# Shaping a nanobody against a homing endonuclease

Target, a homing endonuclease sequence from unclassified Caudoviricetes: MVNYILYEHVNKINGKKYIGITNDKTIRWRNNGIAYNPYGKYESKFWYAIQKYGWDNFEHNILLDNLTFEEACEREKKRFQSMI

Starting nanobody: QVQLVESGGGLVQAGGSLRLSCAVSGRTFTVNGVGWFRQAPGKEREFVATIETIFDETLYADSVKGRFTISRDTAKNMVFLQMNSLKIEDTALYYCAVPRTLSLRKRGSESGYDYWGQGTQVTVSS

Here is the predicted structure of the unmutated complex.
Amino acid sequence: MVNYILYEHVNKINGKKYIGITNDKTIRWRNNGIAYNPYGKYESKFWYAIQKYGWDNFEHNILLDNLTFEEACEREKKRFQSMI
Amino acid sequence: QVQLVESGGGLVQAGGSLRLSCAVSGRTFTVNGVGWFRQAPGKEREFVATIETIFDETLYADSVKGRFTISRDTAKNMVFLQMNSLKIEDTALYYCAVPRTLSLRKRGSESGYDYWGQGTQVTVSS
Repeated sequence: MVNYILYEHVNKINGKKYIGITNDKTIRWRNNGIAYNPYGKYESKFWYAIQKYGWDNFEHNILLDNLTFEEACEREKKRFQSMI
Repeated sequence: QVQLVESGGGLVQAGGSLRLSCAVSGRTFTVNGVGWFRQAPGKEREFVATIETIFDETLYADSVKGRFTISRDTAKNMVFLQMNSLKIEDTALYYCAVPRTLSLRKRGSESGYDYWGQGTQVTVSS
């Protein structure tokens, strides 16, 4: 199964990036990013940023496509480590 | 509009070296990969090398491994192909190409790339 993507959301105002993977971009990104809401279960810097700046003030980019789940996880981890 | 301009081709003796450059301009999307392909007279265009620019991961055709090195200059949106130990069989028109979105499965195939340059000629003499 090669239906995963690696993607980013880039805050147009401050340039900060969120990195993620999904096998269904249409569902993951719908409703102004509601899927990123932790519903109070933990603090999420990205959900806070969505509320503060607005979903439409992010650029939503696909970085890589046609990934297996394992490849997507590996690339997400690698991207996350490079940002630290 | 997206434009790709190859340069650095020429005539070189077998065993020699050349460095090709690919300049990418006029784009409104992030370039996440650049590939080099080549076409000898009467043959199909074939994959040479590609670099994925998020992590600088590279892939080479078996025929060029150890002799060719792909690299990039992030400040200038330039990609290079260093070609060492050139053989007569390396004679071809060399193209750079970029995808709208890089597919890891297709990065070694023409179908993985959406925009192409006009090519730069490399001729290797005996």

The target site includes a strand running from Ile62 to Asp65, the loop from Asn66 to Thr68, and a helix bearing Glu71, Glu74, Arg75, Lys78 and Arg79.

All structures and binding outcomes here are computed, not measured. Each mutant is built on the running best, initially the starting nanobody. Residues belong to the binder unless marked as the target's, and numbering is sequential rather than by an antibody scheme.

## 1. R105G

Q: Arg105 lies in CDR3, with unknown contacts because the starting design cannot be placed reliably. If R105G were the only change, would binding stay the same?

A: No, it is predicted to decrease. The mutant's placement is also uncertain, so contacts offer no explanation.

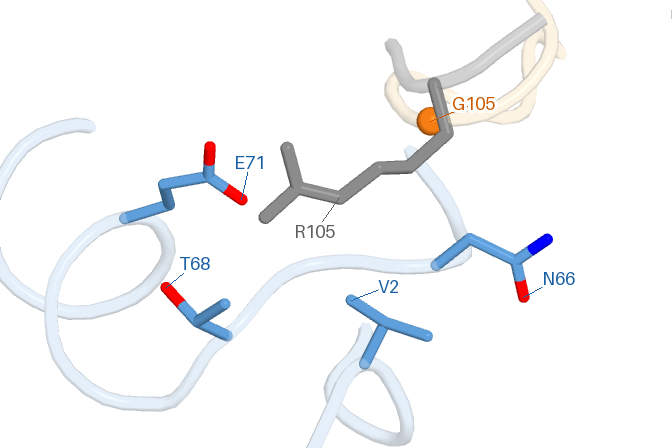
R105G near target Asn66 and Glu71, with the old side chain gray, the new residue orange and target residues blue. Dashes in these pictures mark polar contacts in a single prediction; the description keeps to bonds found in a majority of the models.

## 2. S103H

Q: Ser103, also in CDR3, has no known partners. Verdict on S103H?

A: Detrimental, by prediction. There is still no dependable pose from which to infer why.

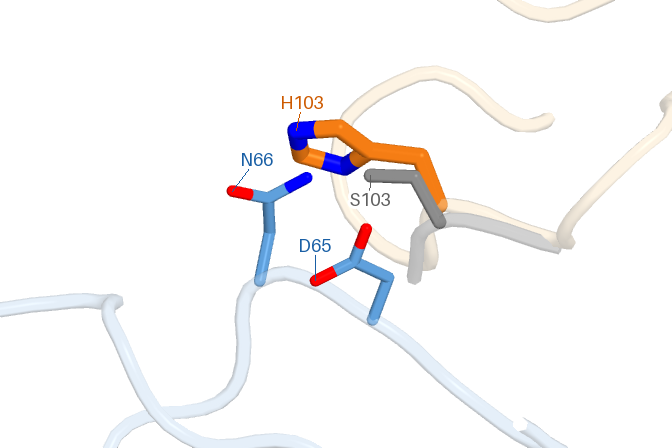
S103H beside target Asp65 and Asn66.

## 3. L104Y

Q: The contacts of Leu104 in CDR3 are likewise unknown. I need a binder at least as good as the running best. Does L104Y clear that bar?

A: Yes, it is predicted to surpass it by far, and the swap is kept. Tyr104 forms a backbone hydrogen bond with target Asp65, rests against target Leu67, Glu71 and Arg75, and hydrogen-bonds to that arginine. A ring with a polar tip probably helps anchor the loop between strand and helix.

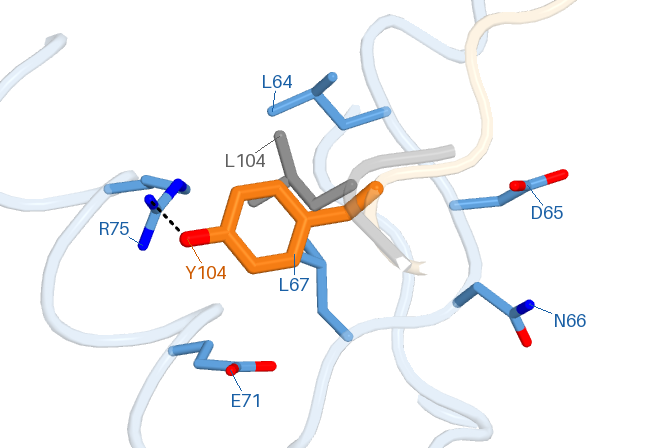
L104Y among target Asp65, Leu67, Glu71 and Arg75.

## 4. E57D

Q: Glu57 in CDR2 forms salt bridges with target Arg75 and Lys78. True or false: E57D weakens binding?

A: True, predicted binding weakens. Asp57 keeps the same bridges, so the contacts do not explain this, though its shorter reach may strain them.

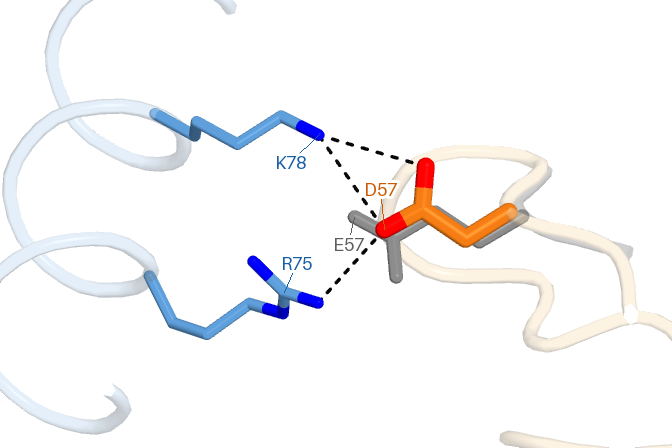
E57D facing target Arg75 and Lys78.

## 5. S103F

Q: Ser103 now hydrogen-bonds to target Asn66. Would S103F be worth keeping?

A: Not especially; predicted binding barely changes, and serine stays. Phe103 lies against target Asp65 and Asn66, while Arg105 gains hydrogen bonds to that asparagine, perhaps offsetting the lost serine bond.

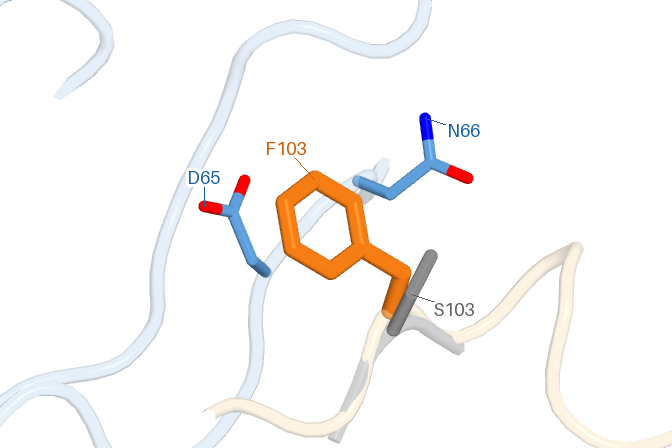
S103F beside target Asp65 and Asn66.

## 6. T30S and T101I

Q: Thr30 in CDR1 has no lasting target contact, and Thr101 in CDR3 grazes target Ile62 and Asp65. With T30S and T101I together, would binding stay the same?

A: No, it is predicted to increase, and both swaps carry forward. Ser30 remains unengaged, while Ile101 settles against target Ile62 and Asp65. Better hydrophobic packing is plausible, but neither swap is tested alone.

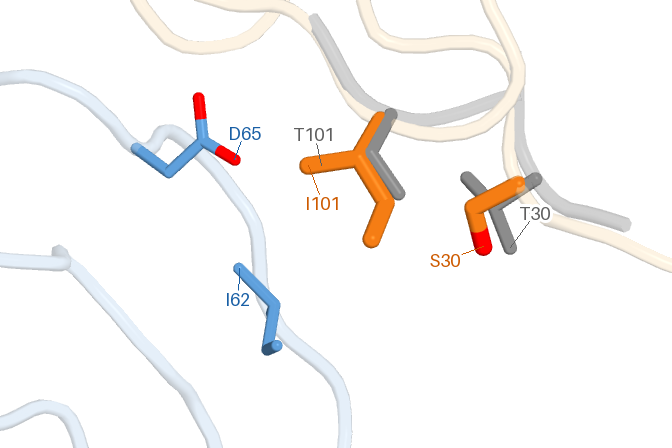
T101I and T30S, with target Ile62 and Asp65.

## 7. N32M

Q: Asn32 in CDR1 touches target Leu63 and hydrogen-bonds to its backbone. Verdict on N32M?

A: Highly beneficial in the prediction, making this the running best. Met32 gives up the hydrogen bond but covers target Leu63 and Leu64, which probably suit its flexible, nonpolar side chain.

Its neighbours adjust too, which may contribute. Glu52 gains a salt bridge to target Arg75, Ile54 leans on that arginine, and Ser30 hydrogen-bonds to target Arg79. Ile54 leaves target Leu63, and Phe55 leaves target Leu6 and Arg79.

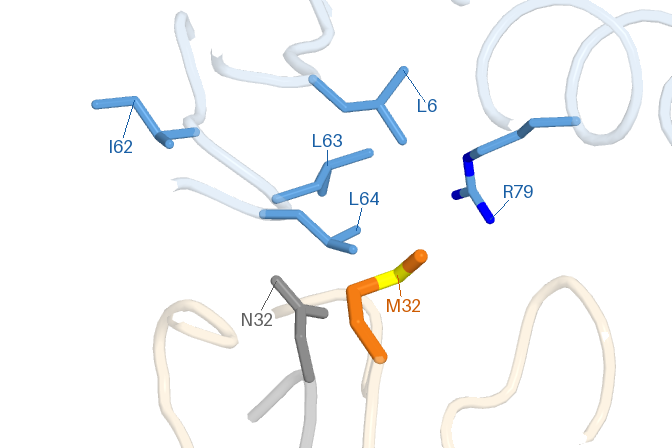
N32M near target Leu63, Leu64 and Arg79.

## 8. E52Q

Q: Glu52 in CDR2 pairs with target Arg75. Is E52Q at least as good as the running best?

A: No, it is predicted to fall far short. Neutral Gln52 loses the salt bridge and rests on target Leu64, while Met32 loses that leucine and Ile54 loses target Arg75. The charge seems to organize the surrounding packing.

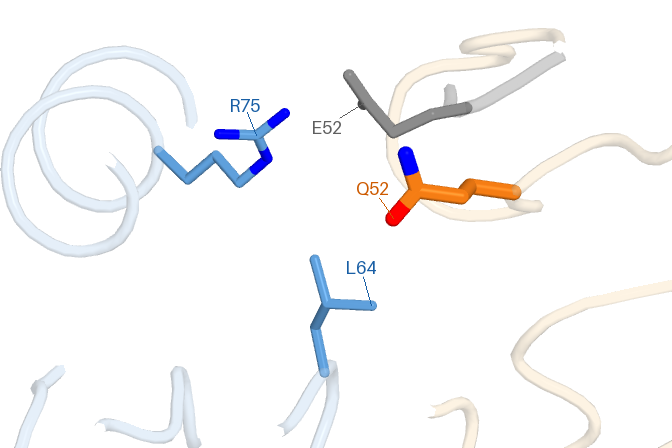
E52Q with target Leu64 and Arg75.

## 9. R105S

Q: Arg105 lies along target Asn66, hydrogen-bonds to its backbone and forms a salt bridge with target Glu71. True or false: R105S weakens binding?

A: True, modelled binding is much weaker. Ser105 only brushes target Asn66, although Ser103 gains a hydrogen bond there. Serine, like glycine earlier, presumably lacks the reach and charge that suit this position.

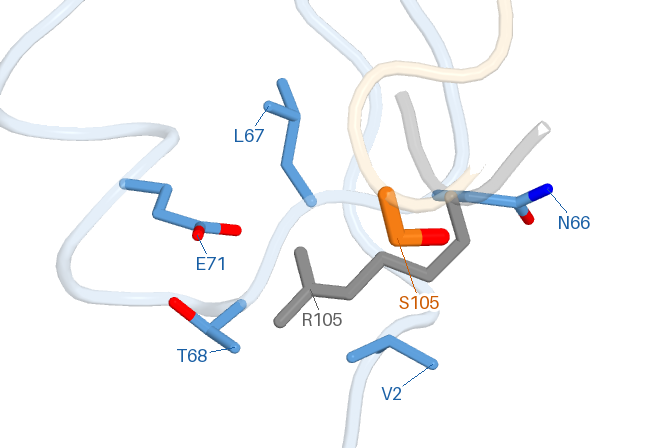
R105S near target Asn66 and Glu71.

## 10. I101V

Q: Ile101 now sits against target Ile62 and Leu64. Would I101V be worth adopting?

A: Not especially; computed binding is about the same, so isoleucine stays. Val101 touches the same residues, suggesting that a smaller branched hydrophobic side chain suffices.

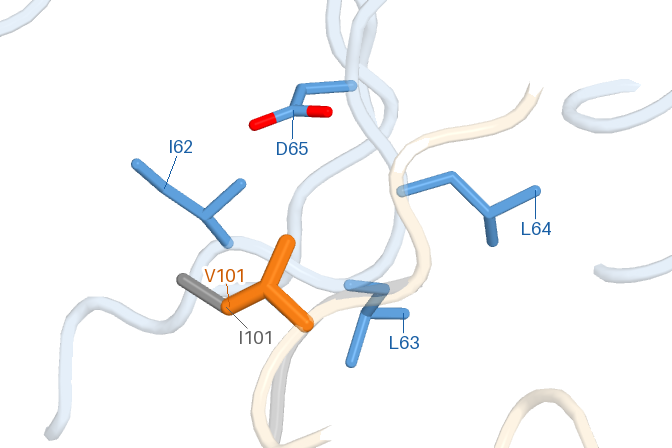
I101V beside target Ile62 and Leu64.

## 11. Y104Q

Q: Tyr104 bonds to the backbone of target Asp65 and contacts target Leu67, Glu71 and Arg75. With Y104Q alone, would binding stay the same?

A: No, it is expected to drop sharply. Gln104 retains the backbone bond and target Leu67 but loses the helix contacts, and Arg107 approaches the like-charged target Arg75. An amide apparently cannot replace the ring.

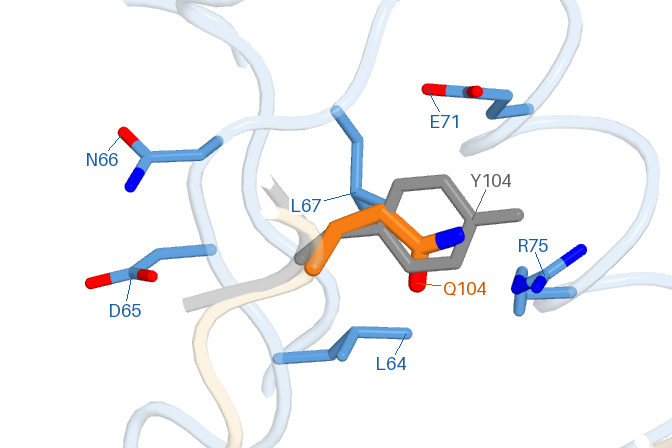
Y104Q among target Leu67, Glu71 and Arg75.

## 12. Y104N

Q: Tyr104 still spans the target's strand and helix. Verdict on Y104N?

A: Strongly detrimental, as modelled. Asn104 keeps the backbone bond and target Leu67, and even hydrogen-bonds to target Glu71. Yet the helix packing disappears and Arg107 again nears target Arg75, reinforcing the inference that aromatic bulk matters.

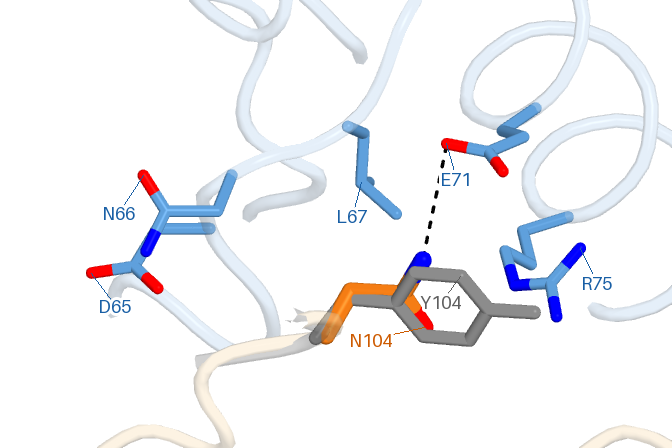
Y104N among target Asp65, Leu67, Glu71 and Arg75.

## 13. L102M

Q: Leu102 in CDR3 touches target Leu64 and pairs backbone to backbone with target Leu63 and Asp65. Does L102M at least match the running best?

A: No, predicted binding falls far below it. Met102 keeps its other contacts but loses the bond to target Leu63. Met32 also parts from target Leu64, and Glu52 from target Arg75. Leucine's branched shape may hold the strand pairing in place.

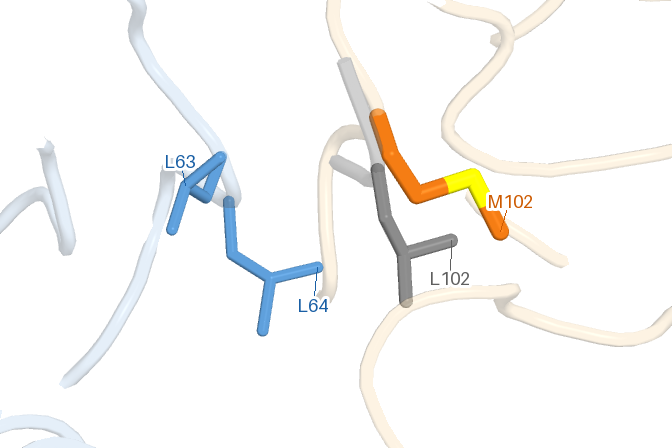
L102M beside target Leu63 and Leu64.

## 14. R100L

Q: Arg100 in CDR3 only skims target Ile62. True or false: R100L weakens binding?

A: True, and the predicted loss is large. Leu100 makes no persistent target contact, but losing so faint a touch hardly explains this. The effect may be indirect, since Ser30, Met32 and Glu52 lose target Arg79, Leu64 and Arg75, respectively.

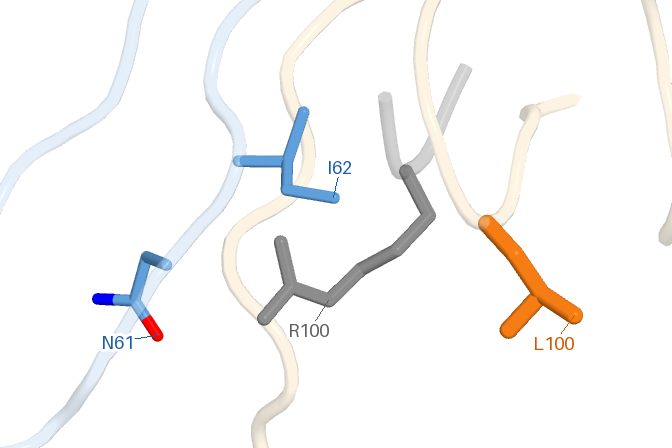
R100L near target Asn61 and Ile62.

## 15. F55L

Q: Phe55 in CDR2 rests on target Glu74, Arg75 and Lys78. Would F55L be worth keeping?

A: Yes, predicted binding improves, and this becomes the running best. Leu55 keeps target Arg75 and Lys78 but leaves target Glu74. The contacts alone do not explain the gain; leucine may fit better against the hydrocarbon stems of those basic residues.

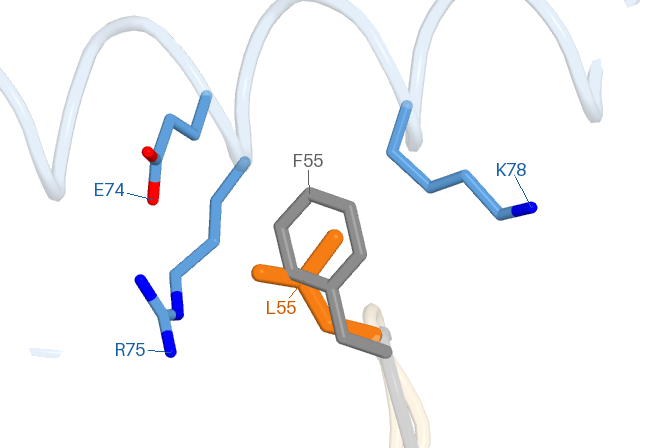
F55L with target Glu74, Arg75 and Lys78.

## 16. E57I and R105S

Q: Glu57 forms a salt bridge with target Arg75, while Arg105 engages target Asn66 and Glu71. With E57I and R105S together, would binding stay the same?

A: No, a steep decrease is predicted. The salt bridges vanish, leaving Ile57 grazing target Arg75 and Ser105 grazing target Asn66. R105S alone is already very costly in mutant 9, so the share due to E57I is unknown.

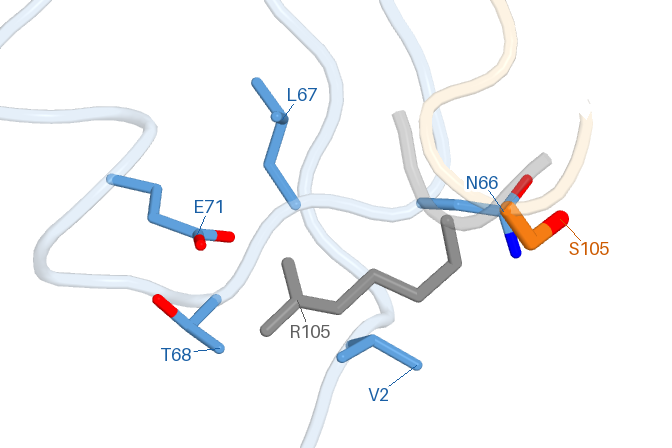
The R105S swap near target Asn66 and Glu71.

## 17. E52Q

Q: With Leu55 in place, Glu52 still pairs with target Arg75. Verdict on E52Q in this setting?

A: Detrimental again, by prediction. Gln52 touches target Leu64 and hydrogen-bonds to the backbone of target Leu63. The pose shifts, with Met32 leaving target Leu64 and Ile54 leaving target Arg75 and Lys78. The lost salt bridge probably helps hold CDR2 against the helix.

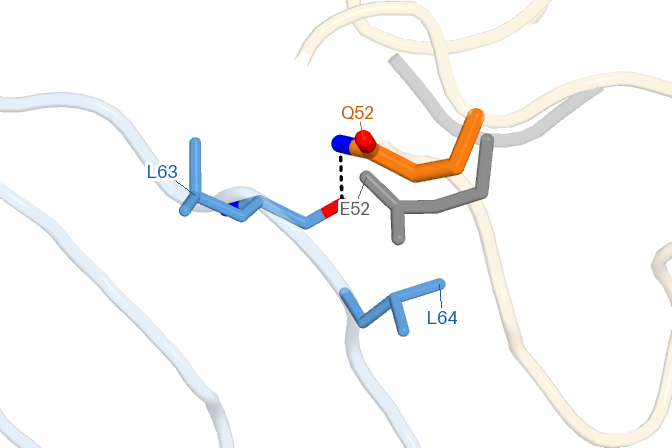
E52Q near target Leu63 and Leu64, with the old binder laid onto the new pose.

## What the target wants

The best design overall carries T30S, N32M, F55L, T101I and L104Y. It has a confidently modelled interface and is predicted to bind far better than the start.

Final sequence: QVQLVESGGGLVQAGGSLRLSCAVSGRTFSVMGVGWFRQAPGKEREFVATIETILDETLYADSVKGRFTISRDTAKNMVFLQMNSLKIEDTALYYCAVPRILSYRKRGSESGYDYWGQGTQVTVSS

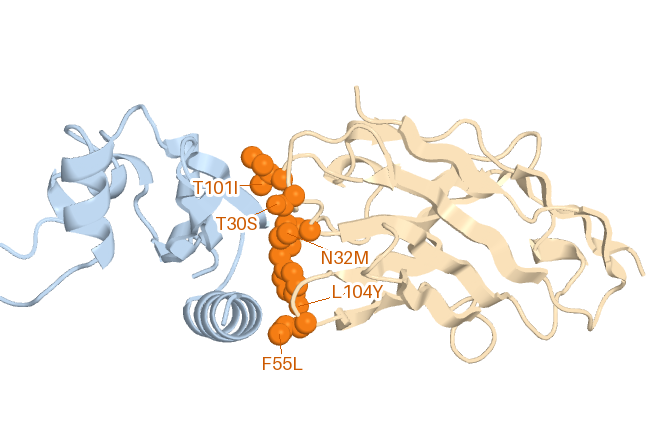
The final complex, with the target pale blue, the binder pale orange and side chains that differ from the start as orange spheres.

Along the target's strand, the predictions favor backbone pairing through Leu102 and Tyr104, with hydrophobic cover from Met32 and isoleucine or valine at binder position 101. Tyr104 also lays an aromatic ring against the helix, and the long, positive Arg105 reaches target Asn66 and Glu71. Around target Arg75, they favor acidic Glu52 and Glu57, with aliphatic Ile54 and Leu55 against target Arg75 and Lys78.

In the binder, the predictions disfavor neutralizing Glu52, shortening Glu57, shrinking Arg105 or replacing Tyr104 with an amide side chain. Position 103 tolerates phenylalanine, although histidine fares worse in the starting design. They also favor keeping Leu102 and Arg100, a reminder that a conservative swap, or one at a residue scarcely touching the target, can unsettle the wider interface.